# Exploring a nanobody against ribosomal protein S17

The target is 30S ribosomal protein S17 from a Thermoproteota archaeon.

Target sequence: MSSAERPKYEVKVIRLERAVRTRKEVKEKVKEMLGSSVVRKFSKDAVDCPVLGKRVSFVECYVCPNFIRRFKGVVHCRGEPISSSEE

Starting nanobody, numbered sequentially along the chain: ELQLVESGGGLVQAGGSLTVSCAASGFTDNIDYIGWSRQAPGKERELVAMIKNDGEIFYADTVEGRFTISRDNAKNTLYLQMNSLKPEDTAMYYCVAGERYRRGGRAIFYKYWGQGTQVTVSG

Here is the predicted structure of the unmutated complex.
Amino acid sequence: MSSAERPKYEVKVIRLERAVRTRKEVKEKVKEMLGSSVVRKFSKDAVDCPVLGKRVSFVECYVCPNFIRRFKGVVHCRGEPISSSEE
Amino acid sequence: ELQLVESGGGLVQAGGSLTVSCAASGFTDNIDYIGWSRQAPGKERELVAMIKNDGEIFYADTVEGRFTISRDNAKNTLYLQMNSLKPEDTAMYYCVAGERYRRGGRAIFYKYWGQGTQVTVSG
């Protein structure tokens, strides 16, 4: 994997007024990686996922194999197919 | 293999300042962030500051405005400048690096930790 990898999609992060629902196991995984404070800071962030065709929390987007980076409020996404059993 | 070695901890009076350092070697292209975590007695580790691989910086709310993270790429050294220190900042401070990569269609996460440097704030 290269830090210079080009995304298929560049998806704006949407800041919402309320915390976005995130599955408990995903939240726990991201807390292990980034800490509880960072998870809280991202708790109101969402993306309109072009692969799944729906809005998902940024925290769930972070653990997706398609996530490359977040830069200045934009997610760079690899855009490869995702099965629902792998989300 | 990534190696992280902290230094610069010590005893300081409340309201004072201290800088801790992390010497780092063995970086790969898969490093997602480098940062500082702390663990106070009887508490869980808390990530207090990090620099993402794109240069974006994040702070925990408890230290924002008082702590500054920076990096000297030429020396492979990460710094945490701590100002306006409070007794509740007393903790073991760890340099931490998060690795994120893809294998077999899955995201893989791993963390590297230093041994820590003690910061004690009195008063």

All structures and binding outcomes here are computed predictions, with nothing measured experimentally.

## Tyr33Arg and Gly105Lys

Q: In the binder's CDR1, Tyr33 hydrogen-bonds to the target's Met33 backbone and rests against Leu34, while Gly105 in CDR3 grazes target Pro65. What if both become positively charged?

A: The variant ranks far lower, with no reliable binding pose, so the starting design remains the baseline. Arginine may be a poor substitute for an aromatic ring on this hydrophobic patch.

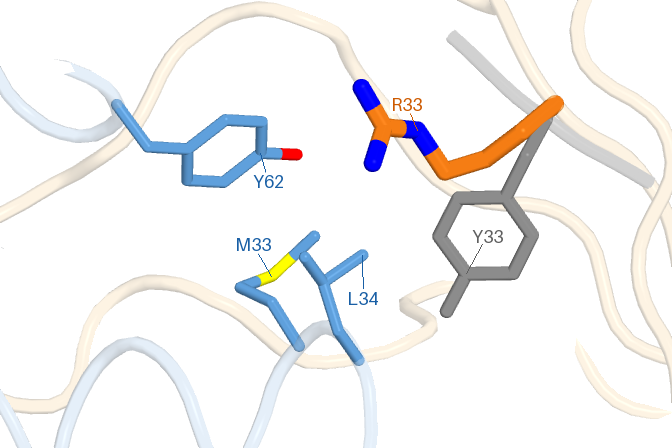
Tyr33Arg overlaid on the baseline pose, with the old side chain gray, the new one orange, and target Met33, Leu34 and Tyr62 blue. Dashes in these pictures mark polar contacts in a single prediction; the discussion ignores those that don't recur across predictions.

## Arg102Asn and Tyr110Trp

Q: CDR3's Arg102 forms a salt bridge with target Glu80 and lies against Arg78 despite their like charges. Binder Tyr110 brushes target Met33. How do asparagine and tryptophan fare?

A: Predicted binding is much worse, and the pose is uncertain. Asparagine cannot form the salt bridge, though the bulkier tryptophan could also contribute.

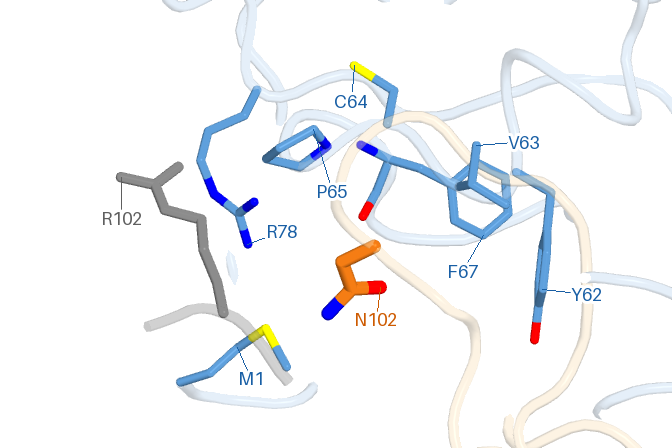
Arg102Asn overlaid on the baseline pose near target Pro65 and Arg78.

## Glu56Leu and Gly98Leu

Q: Glu56 in CDR2 skims target Arg70, Phe71 and Lys72, while Gly98 in CDR3 has no lasting contact. What do two leucines do?

A: The ranking is about level, and neither is kept. Leu98 reaches target Met33, but Leu56 finds no partner and binder Asp54 leaves target Phe71. Gains and losses may cancel.

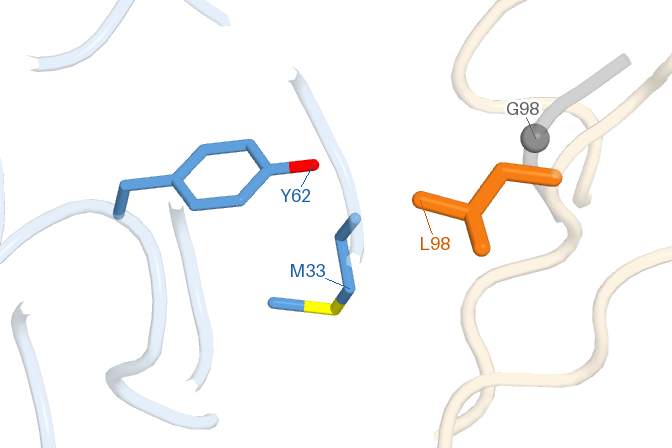
Gly98Leu beside target Met33 and Tyr62.

## Tyr33Leu and Lys111Arg

Q: Binder Tyr33 bonds to the target's Met33 backbone. Lys111 in CDR3 leans on that methionine and bonds to the neighboring Glu32 backbone. Can leucine and arginine stand in?

A: This pair ranks far lower and cannot be placed reliably. Both Tyr33 replacements fare badly, suggesting that its ring and hydroxyl matter, although neither is tested alone.

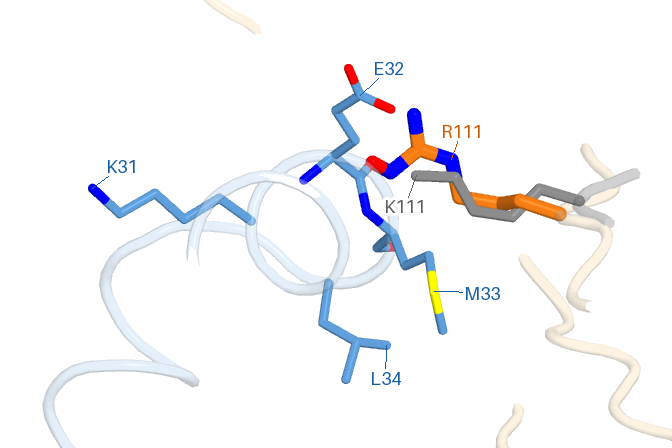
Lys111Arg near target Glu32 and Met33.

## Asn30Leu and Arg102Asn

Q: Asn30 in CDR1 has no regular target partner. What if it becomes leucine while binder Arg102, which pairs with target Glu80, becomes asparagine?

A: The modelled interaction gets weaker, and no clear pose emerges. Arg102Asn has now lost with different companions, which points toward the missing arginine.

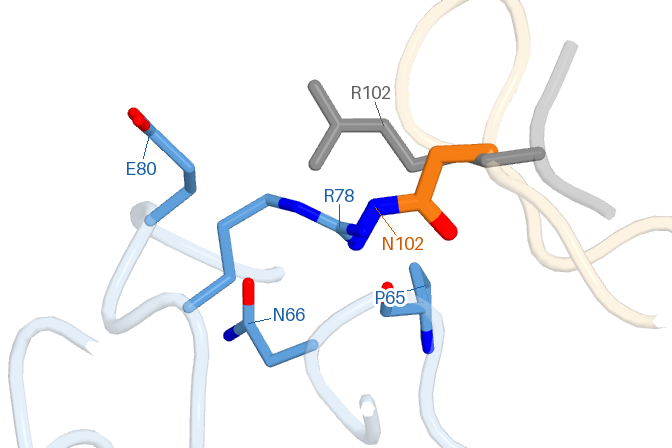
Arg102Asn near target Arg78 and Glu80.

## Asp29Ser and Asp54Gly

Q: Asp29 in CDR1 grazes target Met1 and Ser3, and Asp54 in CDR2 sits against target Phe71. What follows from removing both charges?

A: The variant ranks higher and becomes the baseline. Ser29 holds no contact, Gly54 only skims the target strand from Arg69 to Phe71, and binder Glu56 settles against target Arg70. Taking a carboxylate away from an aromatic ring may help.

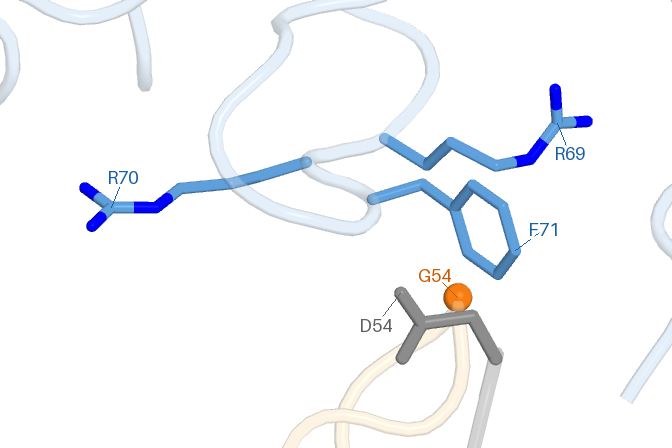
Asp54Gly alongside target Arg69, Arg70 and Phe71.

## Ile51Val and Ala107Asp

Q: CDR2's Ile51 brushes target Met1, while CDR3's Ala107 lightly meets target Lys29 and Val63 through Pro65. How much do these positions matter?

A: The pair is predicted to bind far worse, without a dependable pose. Aspartate may be costly beside a mostly nonpolar stretch, or valine may disturb the nanobody's own packing.

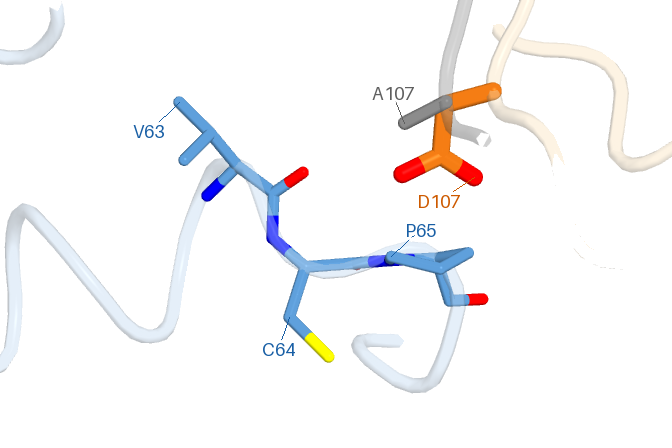
Ala107Asp overlaid on the baseline pose by target Val63, Cys64 and Pro65.

## Thr28Ser and Gly98Leu

Q: Neither Thr28 in CDR1 nor Gly98 in CDR3 consistently touches the target. What happens when the first shrinks and the second grows?

A: The modelled interaction gets stronger, and both substitutions join the baseline. Leu98 again meets target Met33, while Ser28 stays uninvolved and binder Glu56 loses its salt bridge to target Arg70. Added hydrophobic packing is a plausible cause, perhaps masked earlier by Glu56Leu.

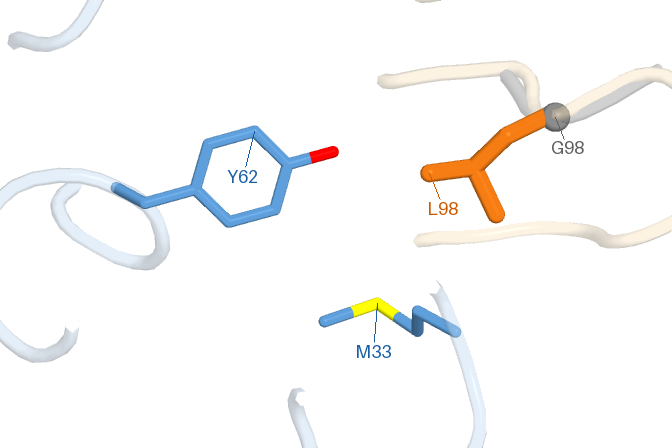
Gly98Leu with target Met33 and Tyr62.

## Asn53Asp and Gly104Arg

Q: Asn53 in CDR2 hydrogen-bonds to the target's Ile68 backbone, and Gly104 in CDR3 has no stable contact. What does charging them do?

A: Predicted binding is essentially unchanged, so the baseline stays. Asp53 trades the backbone bond for a salt bridge with target Arg69, possibly an even exchange. Arg104 finds no partner.

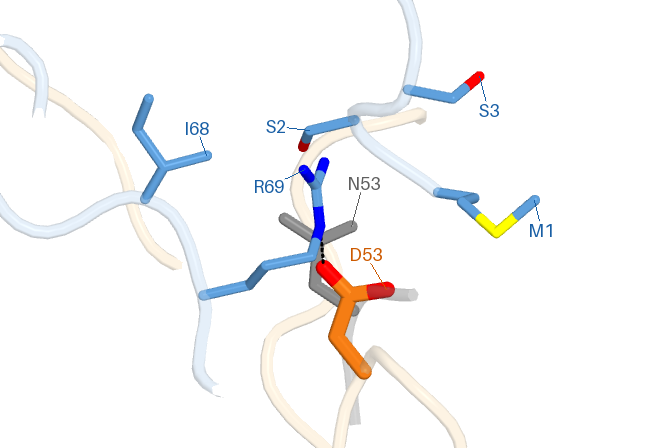
Asn53Asp beside target Ile68 and Arg69.

## Asp32Ile and Arg102Lys

Q: CDR1's Asp32 hydrogen-bonds to target Tyr62, while binder Arg102 engages target Pro65, Arg78 and Glu80. How do isoleucine and lysine compare?

A: They rank far lower, leaving the pose unresolved. Isoleucine's side chain cannot hydrogen-bond, and lysine keeps the charge but lacks arginine's broad, flat tip. Either loss could be responsible.

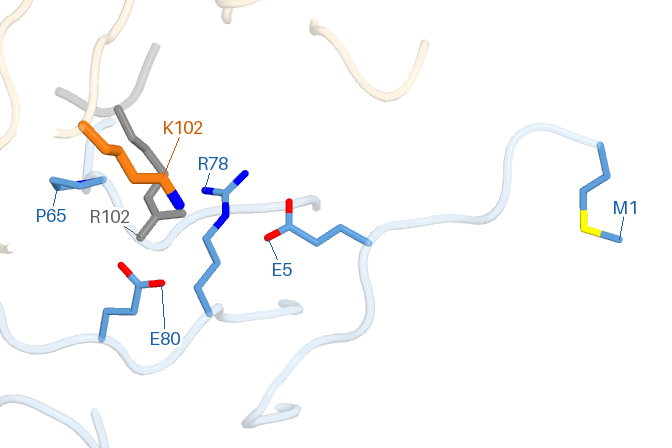
Arg102Lys near target Pro65, Arg78 and Glu80.

## Gly54Ser and Phe58Ala

Q: In CDR2, Gly54 skims target Arg69 and Phe71, and Phe58 rests on the target's helical Val38 and Lys41. What do serine and alanine change?

A: The modelled interaction becomes much weaker, with no convincing pose. Alanine probably cannot cover the surface that the ring did, and serine may add its own cost.

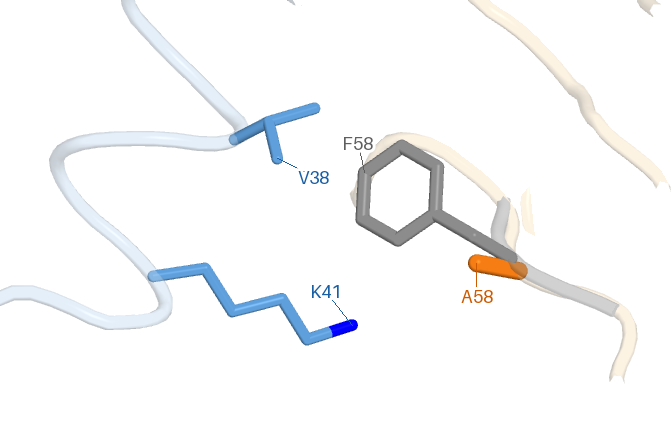
Phe58Ala overlaid on the baseline pose by target Val38 and Lys41.

## Gly54Asp and Leu98Gly

Q: Binder Gly54 lies near target Phe71, and binder Leu98 presses on target Met33. What if both revert to their starting residues?

A: The variant ranks far lower, despite some new contacts elsewhere. Gly98 loses the methionine, and Asp54 only grazes target Arg70 and Phe71. At least one of Gly54 and Leu98 therefore appears important.

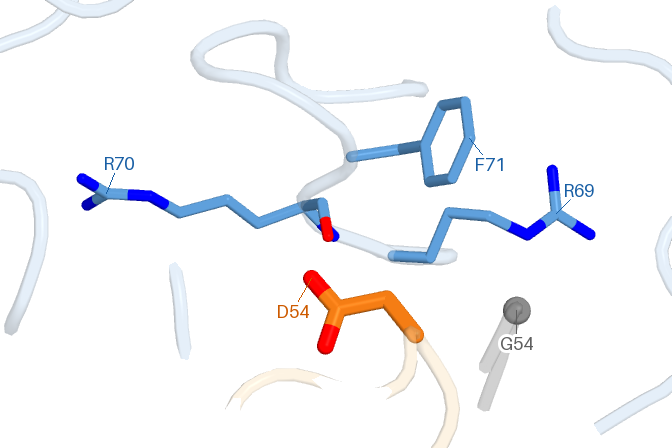
Gly54Asp near target Arg69, Arg70 and Phe71.

## Asn53Leu and Gly105Arg

Q: Binder Asn53 bonds to the target's Ile68 backbone, and binder Gly105 brushes target Pro65. What comes of leucine and arginine here?

A: Binding is predicted to be worse. Arg105 reaches the target's Pro81 backbone, Ile82 and Ser83, but Leu53 loses the hydrogen bond. Contacts near the target's chain end may not repay that loss.

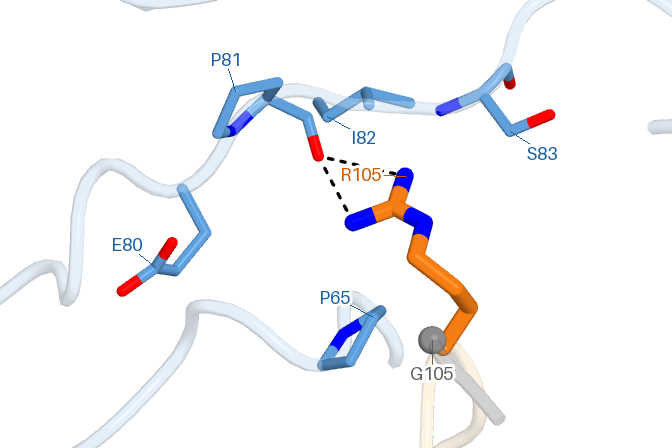
Gly105Arg with target Pro81, Ile82 and Ser83.

## Met50Leu and Arg100Tyr

Q: CDR2's Met50 has no persistent contact in this baseline, while CDR3's Arg100 bonds to the target's Tyr62 backbone and lies against Phe67. Do leucine and tyrosine suit these sites?

A: The design ranks much lower and has no trustworthy pose. A rigid tyrosine may be unable to reach backbone carbonyls as arginine does, though Met50Leu could share the blame.

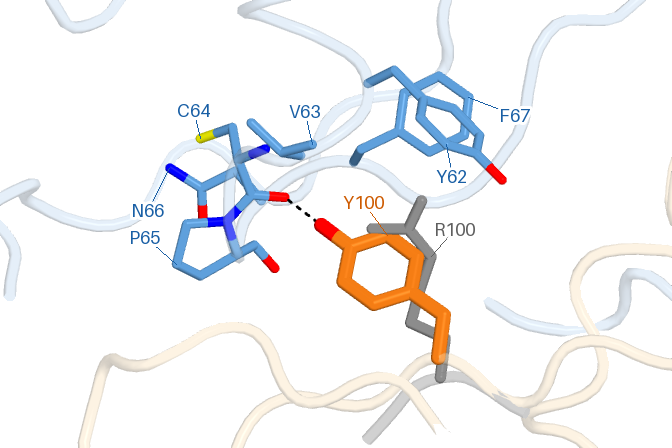
Arg100Tyr beside target Tyr62 through Phe67.

## Ser29Gln and Lys111Gln

Q: Binder Ser29 grazes target Met1 and Ser2, while binder Lys111 bonds to the backbones of target Glu32 and Met33. What about glutamine at both?

A: The variant is predicted to bind better and becomes the baseline. Gln29 makes a backbone-to-backbone hydrogen bond with target Ser2, Gln111 keeps the Met33 bond, and the binder's Tyr59 backbone bonds to target Lys41. A neutral donor seems sufficient at position 111.

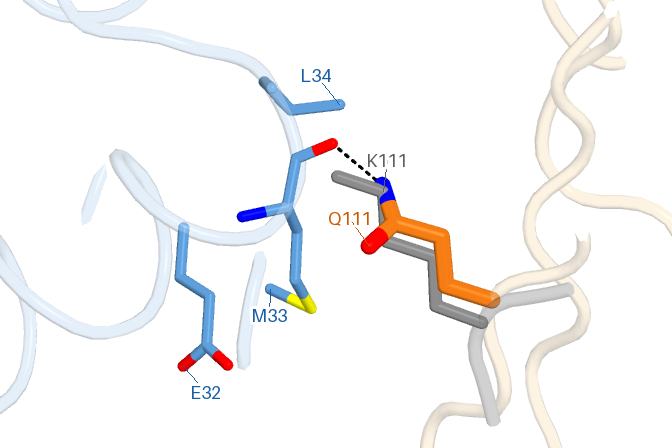
Lys111Gln by target Glu32, Met33 and Leu34.

## Asn53Asp and Gln111Lys

Q: Binder Asn53 touches target Met1 and bonds to the Ile68 backbone, while binder Gln111 bonds to target Met33. How do charged replacements fare?

A: They rank lower. Asp53 forms a salt bridge with target Arg69 and Lys111 regains target Glu32, so the contacts do not readily explain the decline. Since Asn53Asp was tolerated in another pairing, lysine is the likelier cause.

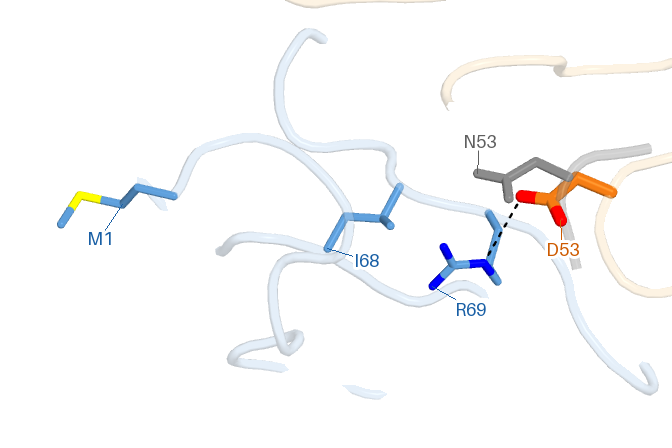
Asn53Asp near target Met1, Ile68 and Arg69.

## Met50Ile and Gly54Glu

Q: Binder Met50 now brushes target Leu34 and Val38, and binder Gly54 skims target Arg69 and Phe71. What do isoleucine and glutamate bring?

A: The modelled interaction weakens. Ile50 hardly reaches Leu34, Glu54 lies against Phe71, and binder Asn53 loses its bond to target Ile68. This fits the idea that a side chain at position 54 is unwelcome.

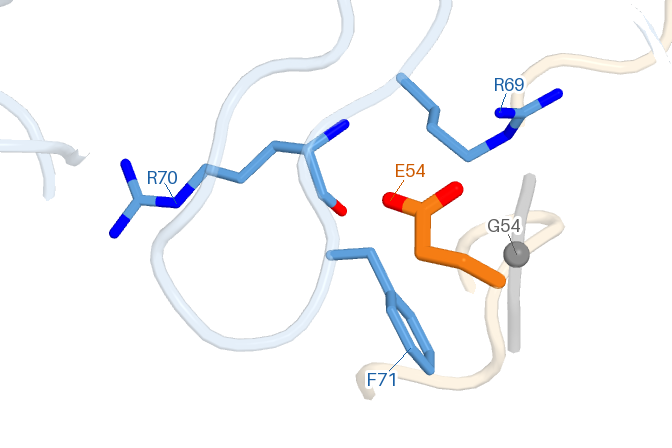
Gly54Glu alongside target Arg69, Arg70 and Phe71.

## Gln29Ser and Lys52Met

Q: Binder Gln29 shares a backbone bond with target Ser2, while CDR2's Lys52 lacks a regular partner. What happens with serine and methionine?

A: The ranking holds about steady, and neither is adopted. Met52 nestles against target Phe42 and Tyr62, but the bonds to target Ser2 and Ile68 disappear, perhaps offsetting that packing.

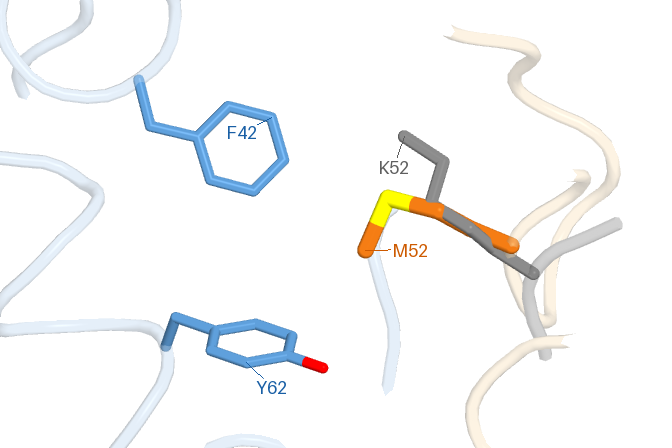
Lys52Met with target Phe42 and Tyr62.

## Leu98Phe and Arg102Val

Q: Binder Leu98 rests on target Met33, and binder Arg102 contacts target Pro65, Arg78 and Glu80. How does a more hydrophobic CDR3 perform?

A: Predicted binding is far worse. Phe98 covers target Met33 and Leu34, but Val102 retains only Pro65. The lost salt bridge is the leading suspect, consistent with every other Arg102 replacement.

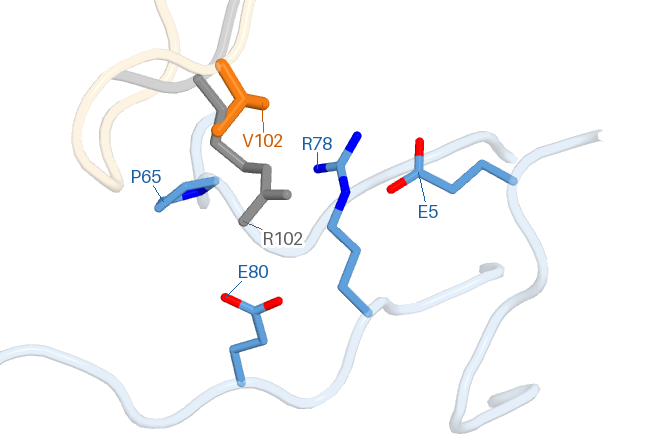
Arg102Val near target Pro65, Arg78 and Glu80.

## The resulting design

The best design is the baseline established by Ser29Gln and Lys111Gln. Relative to the start, it carries Thr28Ser, Asp29Gln, Asp54Gly, Gly98Leu and Lys111Gln. It ranks far higher, and its interface is predicted with confidence.

Final sequence: ELQLVESGGGLVQAGGSLTVSCAASGFSQNIDYIGWSRQAPGKERELVAMIKNGGEIFYADTVEGRFTISRDNAKNTLYLQMNSLKPEDTAMYYCVALERYRRGGRAIFYQYWGQGTQVTVSG

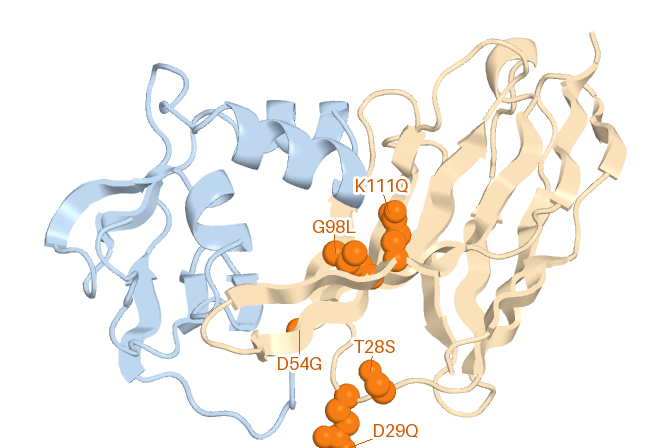
The final complex, with the target pale blue, the binder pale orange and the substituted side chains as orange spheres.

## What this target wants

The predictions favor hydrophobic cover for the target's helical surface: binder Tyr33 and framework Leu47 on Leu34, binder Leu98 and Phe109 on Met33, and binder Phe58 on Val38 and Lys41.

Around that packing, they favor well-placed polar groups. Binder Asp32 and Arg100 hydrogen-bond to target Tyr62, and binder Arg102 pairs with target Glu80. The binder's neutral Gln29, Asn53 and Gln111 bond to the target's backbone, while glycine is preferred at position 54, next to target Phe71.

Because substitutions come in pairs, individual effects remain inferences. Still, the predictions argue against replacing binder Tyr33 or Arg102 and against adding a side chain at 54. More tentatively, they discourage losing Asp32, Phe58 or Arg100, or placing an acid at 107. Extra salt bridges alone do not reliably improve predicted binding.